# Minibinder mutations against an SCP domain-containing protein

The target was an SCP domain-containing protein from Clupeocephala.

Target sequence: ETDSSQMRRDKEEALHGAPPLTYNSKMCSEAQKWADECLRIHTLGHSETKDGENVFFKSGSPSVSITGKDAVDAWYSEIKDYNFKKPGFKSGTGHFTQVVWKESKELGLGMATDGRMAFVVGQYRPPGNFSNPGQFEANVLPKSKFM

Starting binder: MAETTEEYLDRLIQLLLKSPGPPRHIRIVSGRIRDLSAVARFLRRYRRLARRRRSRRGRPPASDLTIEIILPARSRDRRTADPEVLERL

Co-folded model of the target and the binder:
Amino acid sequence: ETDSSQMRRDKEEALHGAPPLTYNSKMCSEAQKWADECLRIHTLGHSETKDGENVFFKSGSPSVSITGKDAVDAWYSEIKDYNFKKPGFKSGTGHFTQVVWKESKELGLGMATDGRMAFVVGQYRPPGNFSNPGQFEANVLPKSKFM
Amino acid sequence: MAETTEEYLDRLIQLLLKSPGPPRHIRIVSGRIRDLSAVARFLRRYRRLARRRRSRRGRPPASDLTIEIILPARSRDRRTADPEVLERL
Repeated sequence: ETDSSQMRRDKEEALHGAPPLTYNSKMCSEAQKWADECLRIHTLGHSETKDGENVFFKSGSPSVSITGKDAVDAWYSEIKDYNFKKPGFKSGTGHFTQVVWKESKELGLGMATDGRMAFVVGQYRPPGNFSNPGQFEANVLPKSKFM
Repeated sequence: MAETTEEYLDRLIQLLLKSPGPPRHIRIVSGRIRDLSAVARFLRRYRRLARRRRSRRGRPPASDLTIEIILPARSRDRRTADPEVLERL
């Protein structure tokens, strides 16, 4: 469900003043390769990418269905814990801040499932979540009320 | 002693089986749940046990259980390329 995942993400980024991300096919191939590997070895982990990376796992009984929207919604939901009056990296908010990171321009998404386990990998270029002074202030903007 | 994935999930199953109500959706942020086969075994056990508790008064089977696990995000520092991983207990 790439279309619904892209539309959801684009709407959320626009609310934070970030330009829409452009899919990069080579990045999608890399994200897909990592999602496939996670599924093959039954392990959740970060790849060795230099891109920013969000990783999501879902499983259910009796089975699982997965969309990119599931993953983006889970990542974005961390906005509830982010304090715009004290910008910076805080545990439990870093997926949201990467989703809306203004400097990130390109995205690769990969999704793998066997019907019981499902993985979504998102990779962002340039990477976000730099903790250097001023970076979060410049890249994680408050939500606009006029979108 | 550090709690294993299976020990944590065993405690969770007891809580879920005692709770009334609709299907559960559980979201965990953890870098320590590495044995996803244990997650699969847990889900099978939950379904089996929940079906045994189903009323014979025609109630439907216990609803589905979904587990989502999100790997902790990393921060970066431009003076070093090494990623930092932040984990929660």

All structures and binding outcomes here were predicted by computer, and none was measured.

## 1. R47E/R78E

The double charge reversal R47E/R78E was predicted to weaken binding relative to the starting design. Binder loop residue R78 had formed a salt bridge with target E103, hydrogen-bonded to target Q135 and rested against target F130 and N132. Glutamate kept only the N132 contacts, and its charge is a poor match for E103. In the binder's second helix, E47 gained a salt bridge with target R116, which apparently did not compensate. Both mutations were dropped.

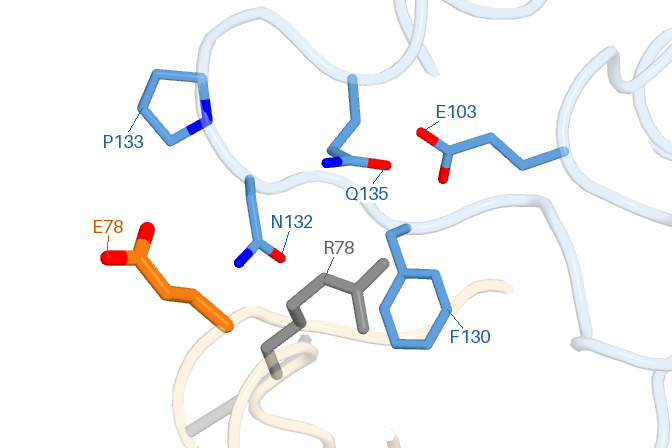
R78E beside target E103, F130, N132 and Q135, with the old side chain in gray, the new one in orange and target residues in blue. Here and below, any dashes link polar atoms that lie close in one sampled model; the discussion ignores those that don't recur across predictions.

## 2. A73P/D77T

A73P/D77T ranked lower than the starting design. In the binder loop, proline added contact with target F89 but, having no backbone NH, lost the hydrogen bond that A73 made to target H95. T77 gave up the aspartate's hydrogen bond to target N132. Nearby backbone bonds to target N129 and S131 also disappeared, suggesting that the loop sat less well.

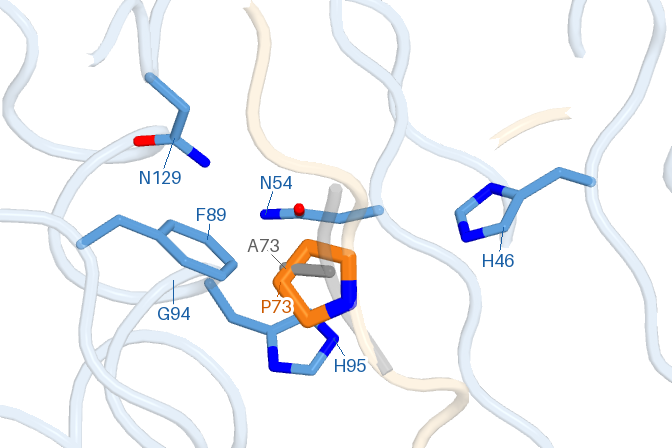
A73P with target H46, F89, G94, H95 and N129.

## 3. R27F/R79N

With R27F/R79N, the design came out behind in the prediction. On the binder's first strand, phenylalanine preserved the contact with target A74 but could not reproduce the arginine's hydrogen bond to target S77. Binder position 79 only grazed target N132 with either side chain. The lost bond is a plausible cause, although neither mutation was tested alone.

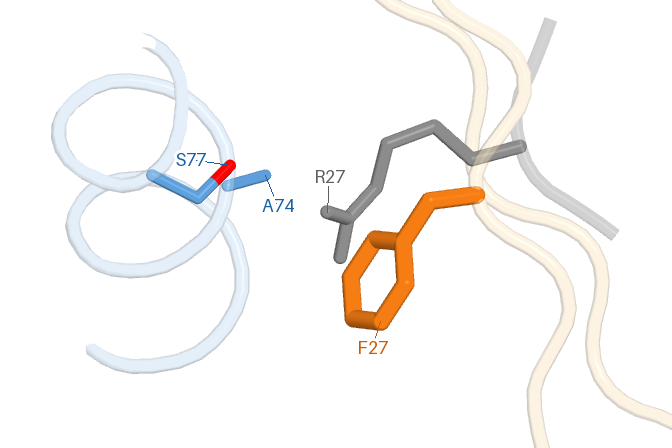
R27F next to target A74 and S77.

## 4. G31R/A73G

G31R/A73G was a predicted loss. Binder R31 formed a new salt bridge with target E78, from a loop position that had made no lasting contact. G73, however, lost the alanine's fit against target G94 and H95, along with its backbone hydrogen bond. Binder L36 also lost its backbone bond to target H42. Moving a glycine from one loop to another changes the flexibility of both, which may have unsettled the pose.

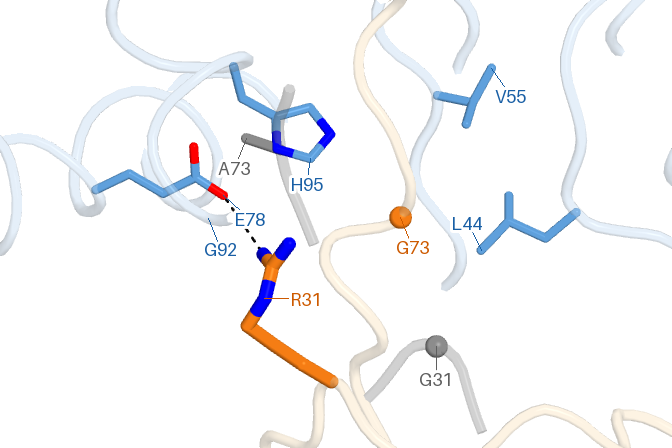
A73G and G31R with target L44, V55, E78, G92 and H95, the old binder overlaid on the new pose.

## 5. I67F/R78V

I67F/R78V gave a poorer predicted binder. On the binder's second strand, F67 kept the backbone bond to target S59 and added nothing. The short, nonpolar V78 lost all the arginine's partners and touched target F89 instead. The binder's tail found new contacts with target F130, S131 and N132, while three hydrogen bonds earlier in the loop vanished, which suggests an unhelpful rearrangement.

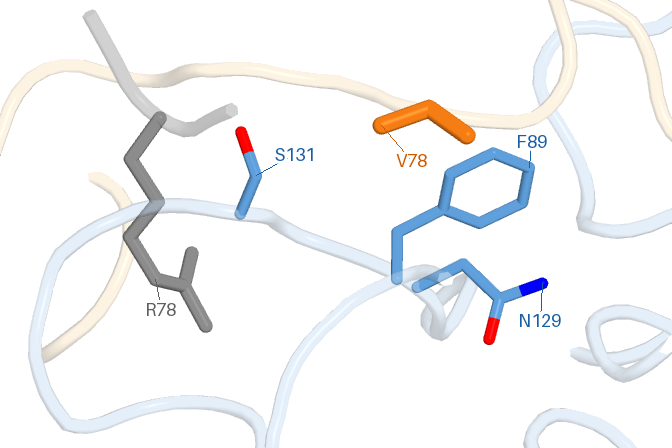
R78V with target F89, N129 and S131, the old binder superimposed on the new pose.

## 6. L71I/R76W

L71I/R76W ranked about level with the starting design. Binder I71 touched the same target residues as leucine, L44, G45, H46 and V55, but lost the backbone bond to V55. Binder W76 gave up the arginine's bonds to the backbone of target K50 and D51, while retaining contact with target F130 and backbone bonds to target N129 and S131.

Binder R78 lost its salt bridge, but binder R74 gained bonds to the backbone of target S47, T49 and D51, perhaps offsetting the losses. The starting design remained the best so far.

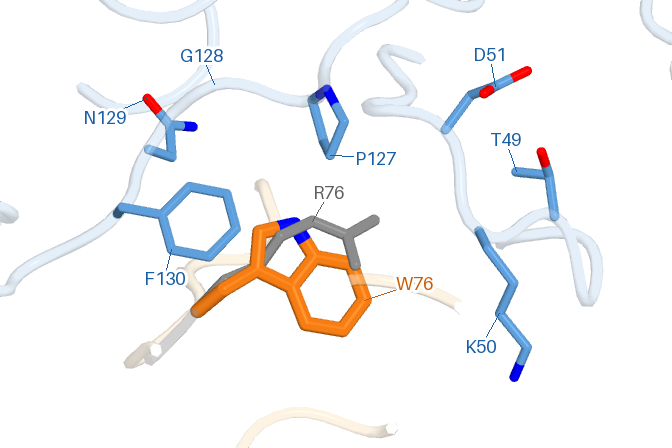
R76W among target T49, K50, D51 and P127 through F130.

## 7. L36H

The single mutation L36H was predicted to strengthen binding. In the binder's second helix, leucine had lain against target H42, T43, F57, M117 and F119. Histidine gave up M117 and F119, kept the backbone bond to H42 and added a hydrogen bond to the backbone of target L44. Its ring can both fill space and satisfy a polar group, which may suit this partly polar patch. This became the best design so far.

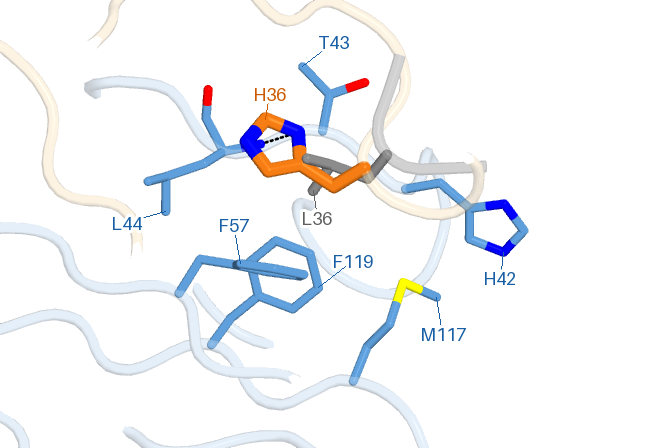
L36H with target H42, T43, L44, F57, M117 and F119.

## 8. L43Y

L43Y ranked far lower than the L36H design. Binder L43, also in the second helix, had sat against target S59 and G60. With tyrosine, the prediction did not settle on a reliable complex, so no new contacts could be assigned. The larger ring may not have fitted so close to the target's backbone.

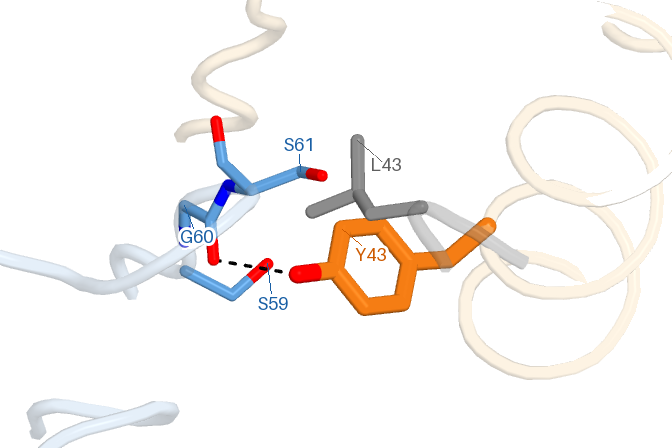
L43Y beside target S59, G60 and S61.

## 9. L65V

L65V brought a large predicted loss. On the binder's second strand, both leucine and valine made the same backbone bond to target S61, so the contacts did not explain the result. Leucine may have been supporting the binder's own fold.

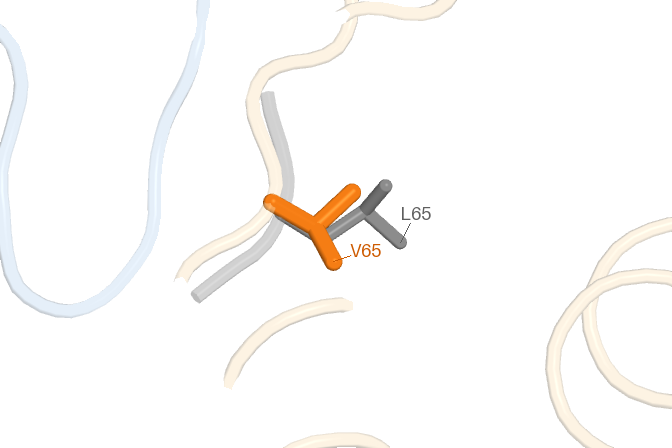
L65V, with no target residue near enough to be drawn.

## 10. A73P/L89Q

A73P/L89Q came out far behind the L36H design in the prediction. Binder P73 again added target F89 to its contacts with target G94 and H95, but the adjacent binder R74 lost its salt bridge with target E53 and its backbone bond to target N129. The binder's terminal residue, 89, made no persistent contact in either form. Proline's rigid backbone may have pulled its neighbor out of position.

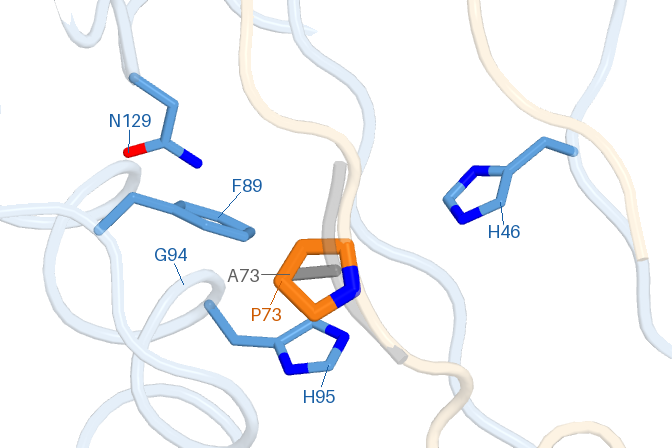
A73P near target H46, F89, G94, H95 and N129.

## 11. R34Q/I69V

R34Q/I69V was predicted to weaken binding. Binder loop residue 34 kept its backbone bond to target T43, and binder strand residue 69 kept both its backbone bond and its side-chain contact with target F57. The unchanged contacts left the loss unexplained, though the smaller valine may have filled the space less completely.

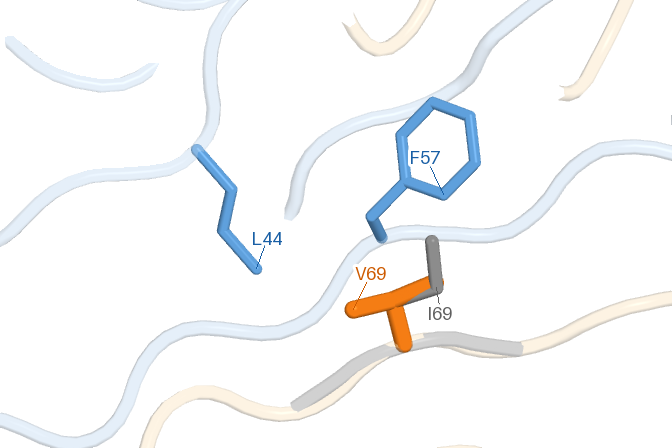
I69V next to target L44 and F57.

## 12. H36A/I70K

H36A/I70K ranked higher than the L36H design. On the binder's second strand, isoleucine had touched target F56 and H95. Lysine extended along target A74, W75 and H95, hydrogen-bonded to the A74 backbone and formed a salt bridge with target E78. A long carbon chain ending in a positive charge suits a site with aromatic walls and an acid at its edge.

Binder A36 lost the histidine's bond to target L44 but kept its backbone bond to target H42 and touched target F57 and M117. Binder R34 now bonded to the L44 backbone, while binder R27 let go of target A74 and S77. The lysine offers the more obvious explanation, but the mutations were not separated. Both were carried forward in the new best design so far.

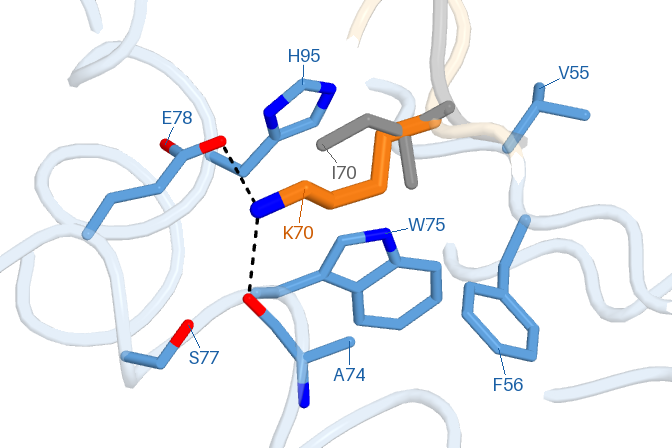
I70K with target F56, A74, W75, E78 and H95.

## 13. D35E/L71Q

D35E/L71Q was a poorer predicted binder than the H36A/I70K design. Binder loop residue 35 only brushed target H42 with either acid. Binder Q71 retained the leucine's contacts with target L44, G45, H46 and V55, as well as its backbone bonds. No lost contact accounted for the outcome, but burying a polar amide against L44 and V55 could have been costly.

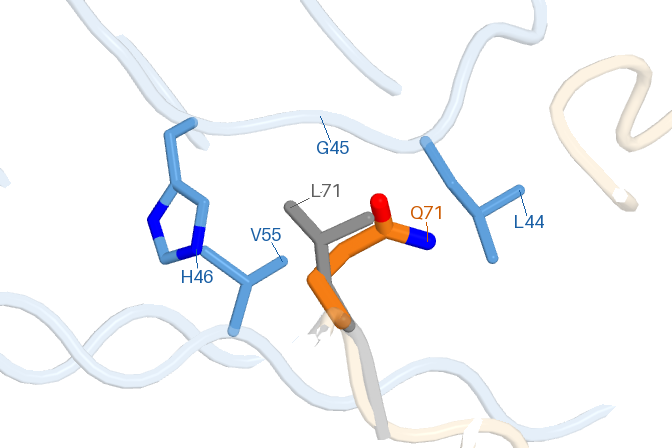
L71Q against target L44, G45, H46 and V55.

## 14. R47E/R78E

On the H36A/I70K background, R47E/R78E was again a predicted loss. Binder E47 hydrogen-bonded to target S61 but left target P62, and this time formed no salt bridge. Binder E78 stayed against target F130 and N132 yet lost the links to target E103 and Q135. The repeated result was consistent with a preference for positive charge near E103.

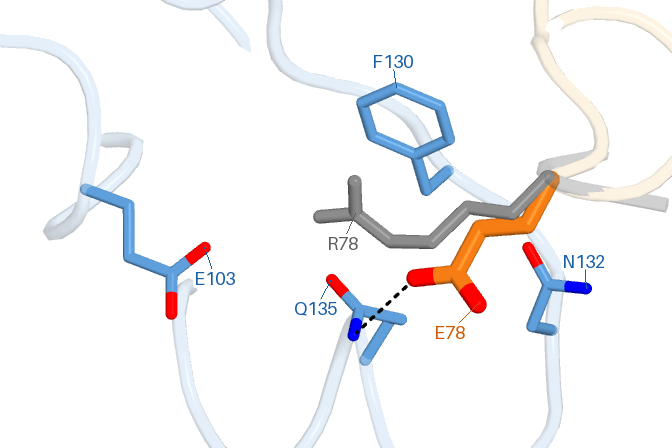
R78E with target E103, F130, N132 and Q135.

## 15. K70N/R78Y

K70N/R78Y ranked below the best design so far. Binder N70 still bonded to the backbone of target A74, but it lost contact with target W75 and made a hydrogen bond to target E78 in place of the salt bridge. Binder Y78 held no lasting contact with the target. Removing either charge pair could have contributed, and the return of binder R27 to target A74 and S77 was evidently not enough.

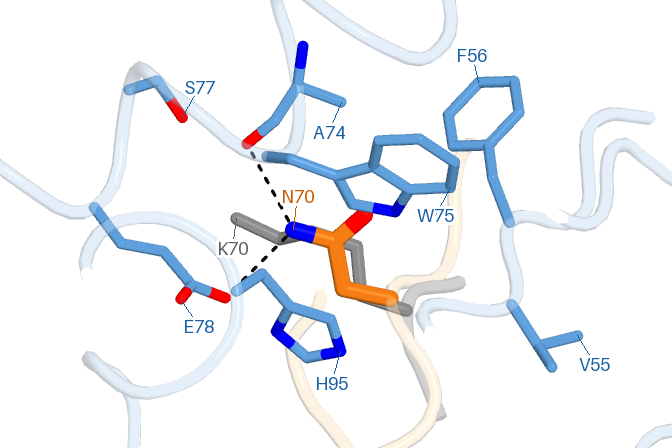
K70N among target A74, W75, S77, E78 and H95.

## 16. P72A/R74K

P72A/R74K fell behind in the prediction. In the binder loop, A72 kept the backbone bond to target H46. Binder K74 still touched H46 but lost the salt bridge with target E53 and the backbone bond to target N129. Positive charge alone did not preserve these links, possibly because lysine lacks arginine's reach or because the loop was looser without proline.

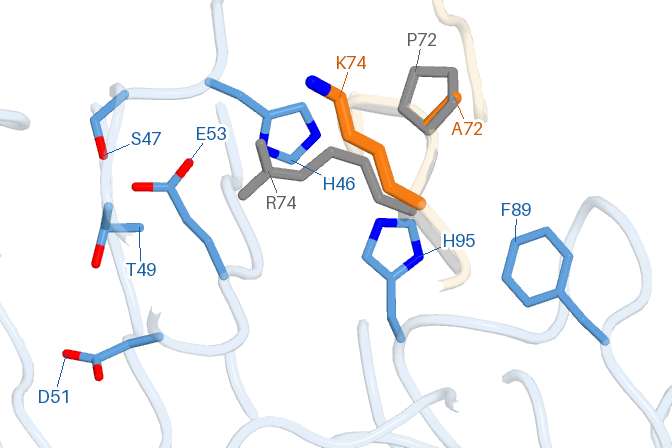
R74K and P72A with target H46, D51, E53, F89 and H95.

## 17. L89Q

L89Q alone left predicted binding essentially unchanged and was not kept. Neither side chain at the binder's terminus engaged the target consistently. Although the background differed, this pointed to A73P as the likely cause of the large loss in design 10.

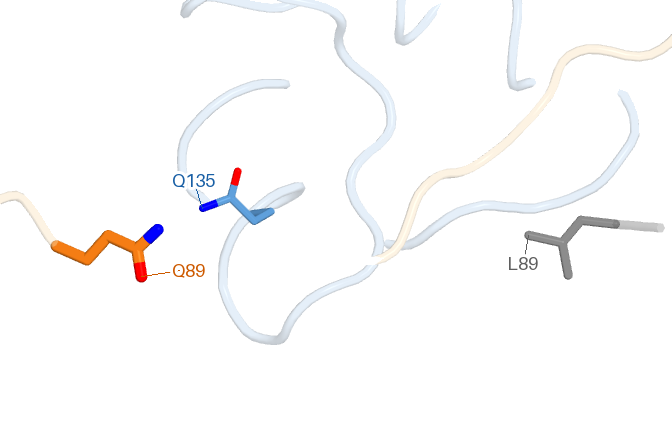
L89Q and target Q135, with the old binder overlaid on the new pose.

## What the predictions favor

The best design overall was design 12, which differed from the start by L36A/I70K. It ranked far higher than the starting design, and its interface was predicted with confidence.

Final binder: MAETTEEYLDRLIQLLLKSPGPPRHIRIVSGRIRDASAVARFLRRYRRLARRRRSRRGRPPASDLTIEIKLPARSRDRRTADPEVLERL

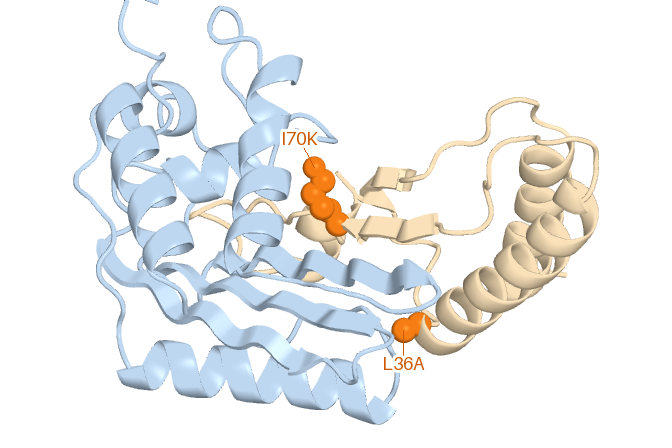
The whole final complex, with the target in pale blue, the binder in pale orange and side chains that differ from the start as orange spheres.

The predictions favor a binder strand that pairs with the target's backbone, through binder positions 65, 67, 69 and 71 against target S61, S59, F57 and V55. Aliphatic side chains suited this strand, with leucine at 65, isoleucine at 67 and 69, and leucine or perhaps isoleucine at 71. At binder position 70, lysine is favored, reaching past target W75 to E78.

In the following binder loop, the predictions favor proline at 72, alanine at 73 and arginines at 74 and 78, facing target E53 and E103. Binder position 76 held target N129 and S131 through its backbone and accommodated tryptophan. Most of these preferences came from paired mutations and remain inferences.

In the binder's second helix, position 36 kept its backbone bond to target H42 with leucine, histidine or alanine, and a large hydrophobic side chain appeared unnecessary. Position 43 was best left as leucine. The clearest mutations to avoid were L43Y and L65V, each a large predicted loss on its own, followed by proline at binder position 73 and replacements for binder R78.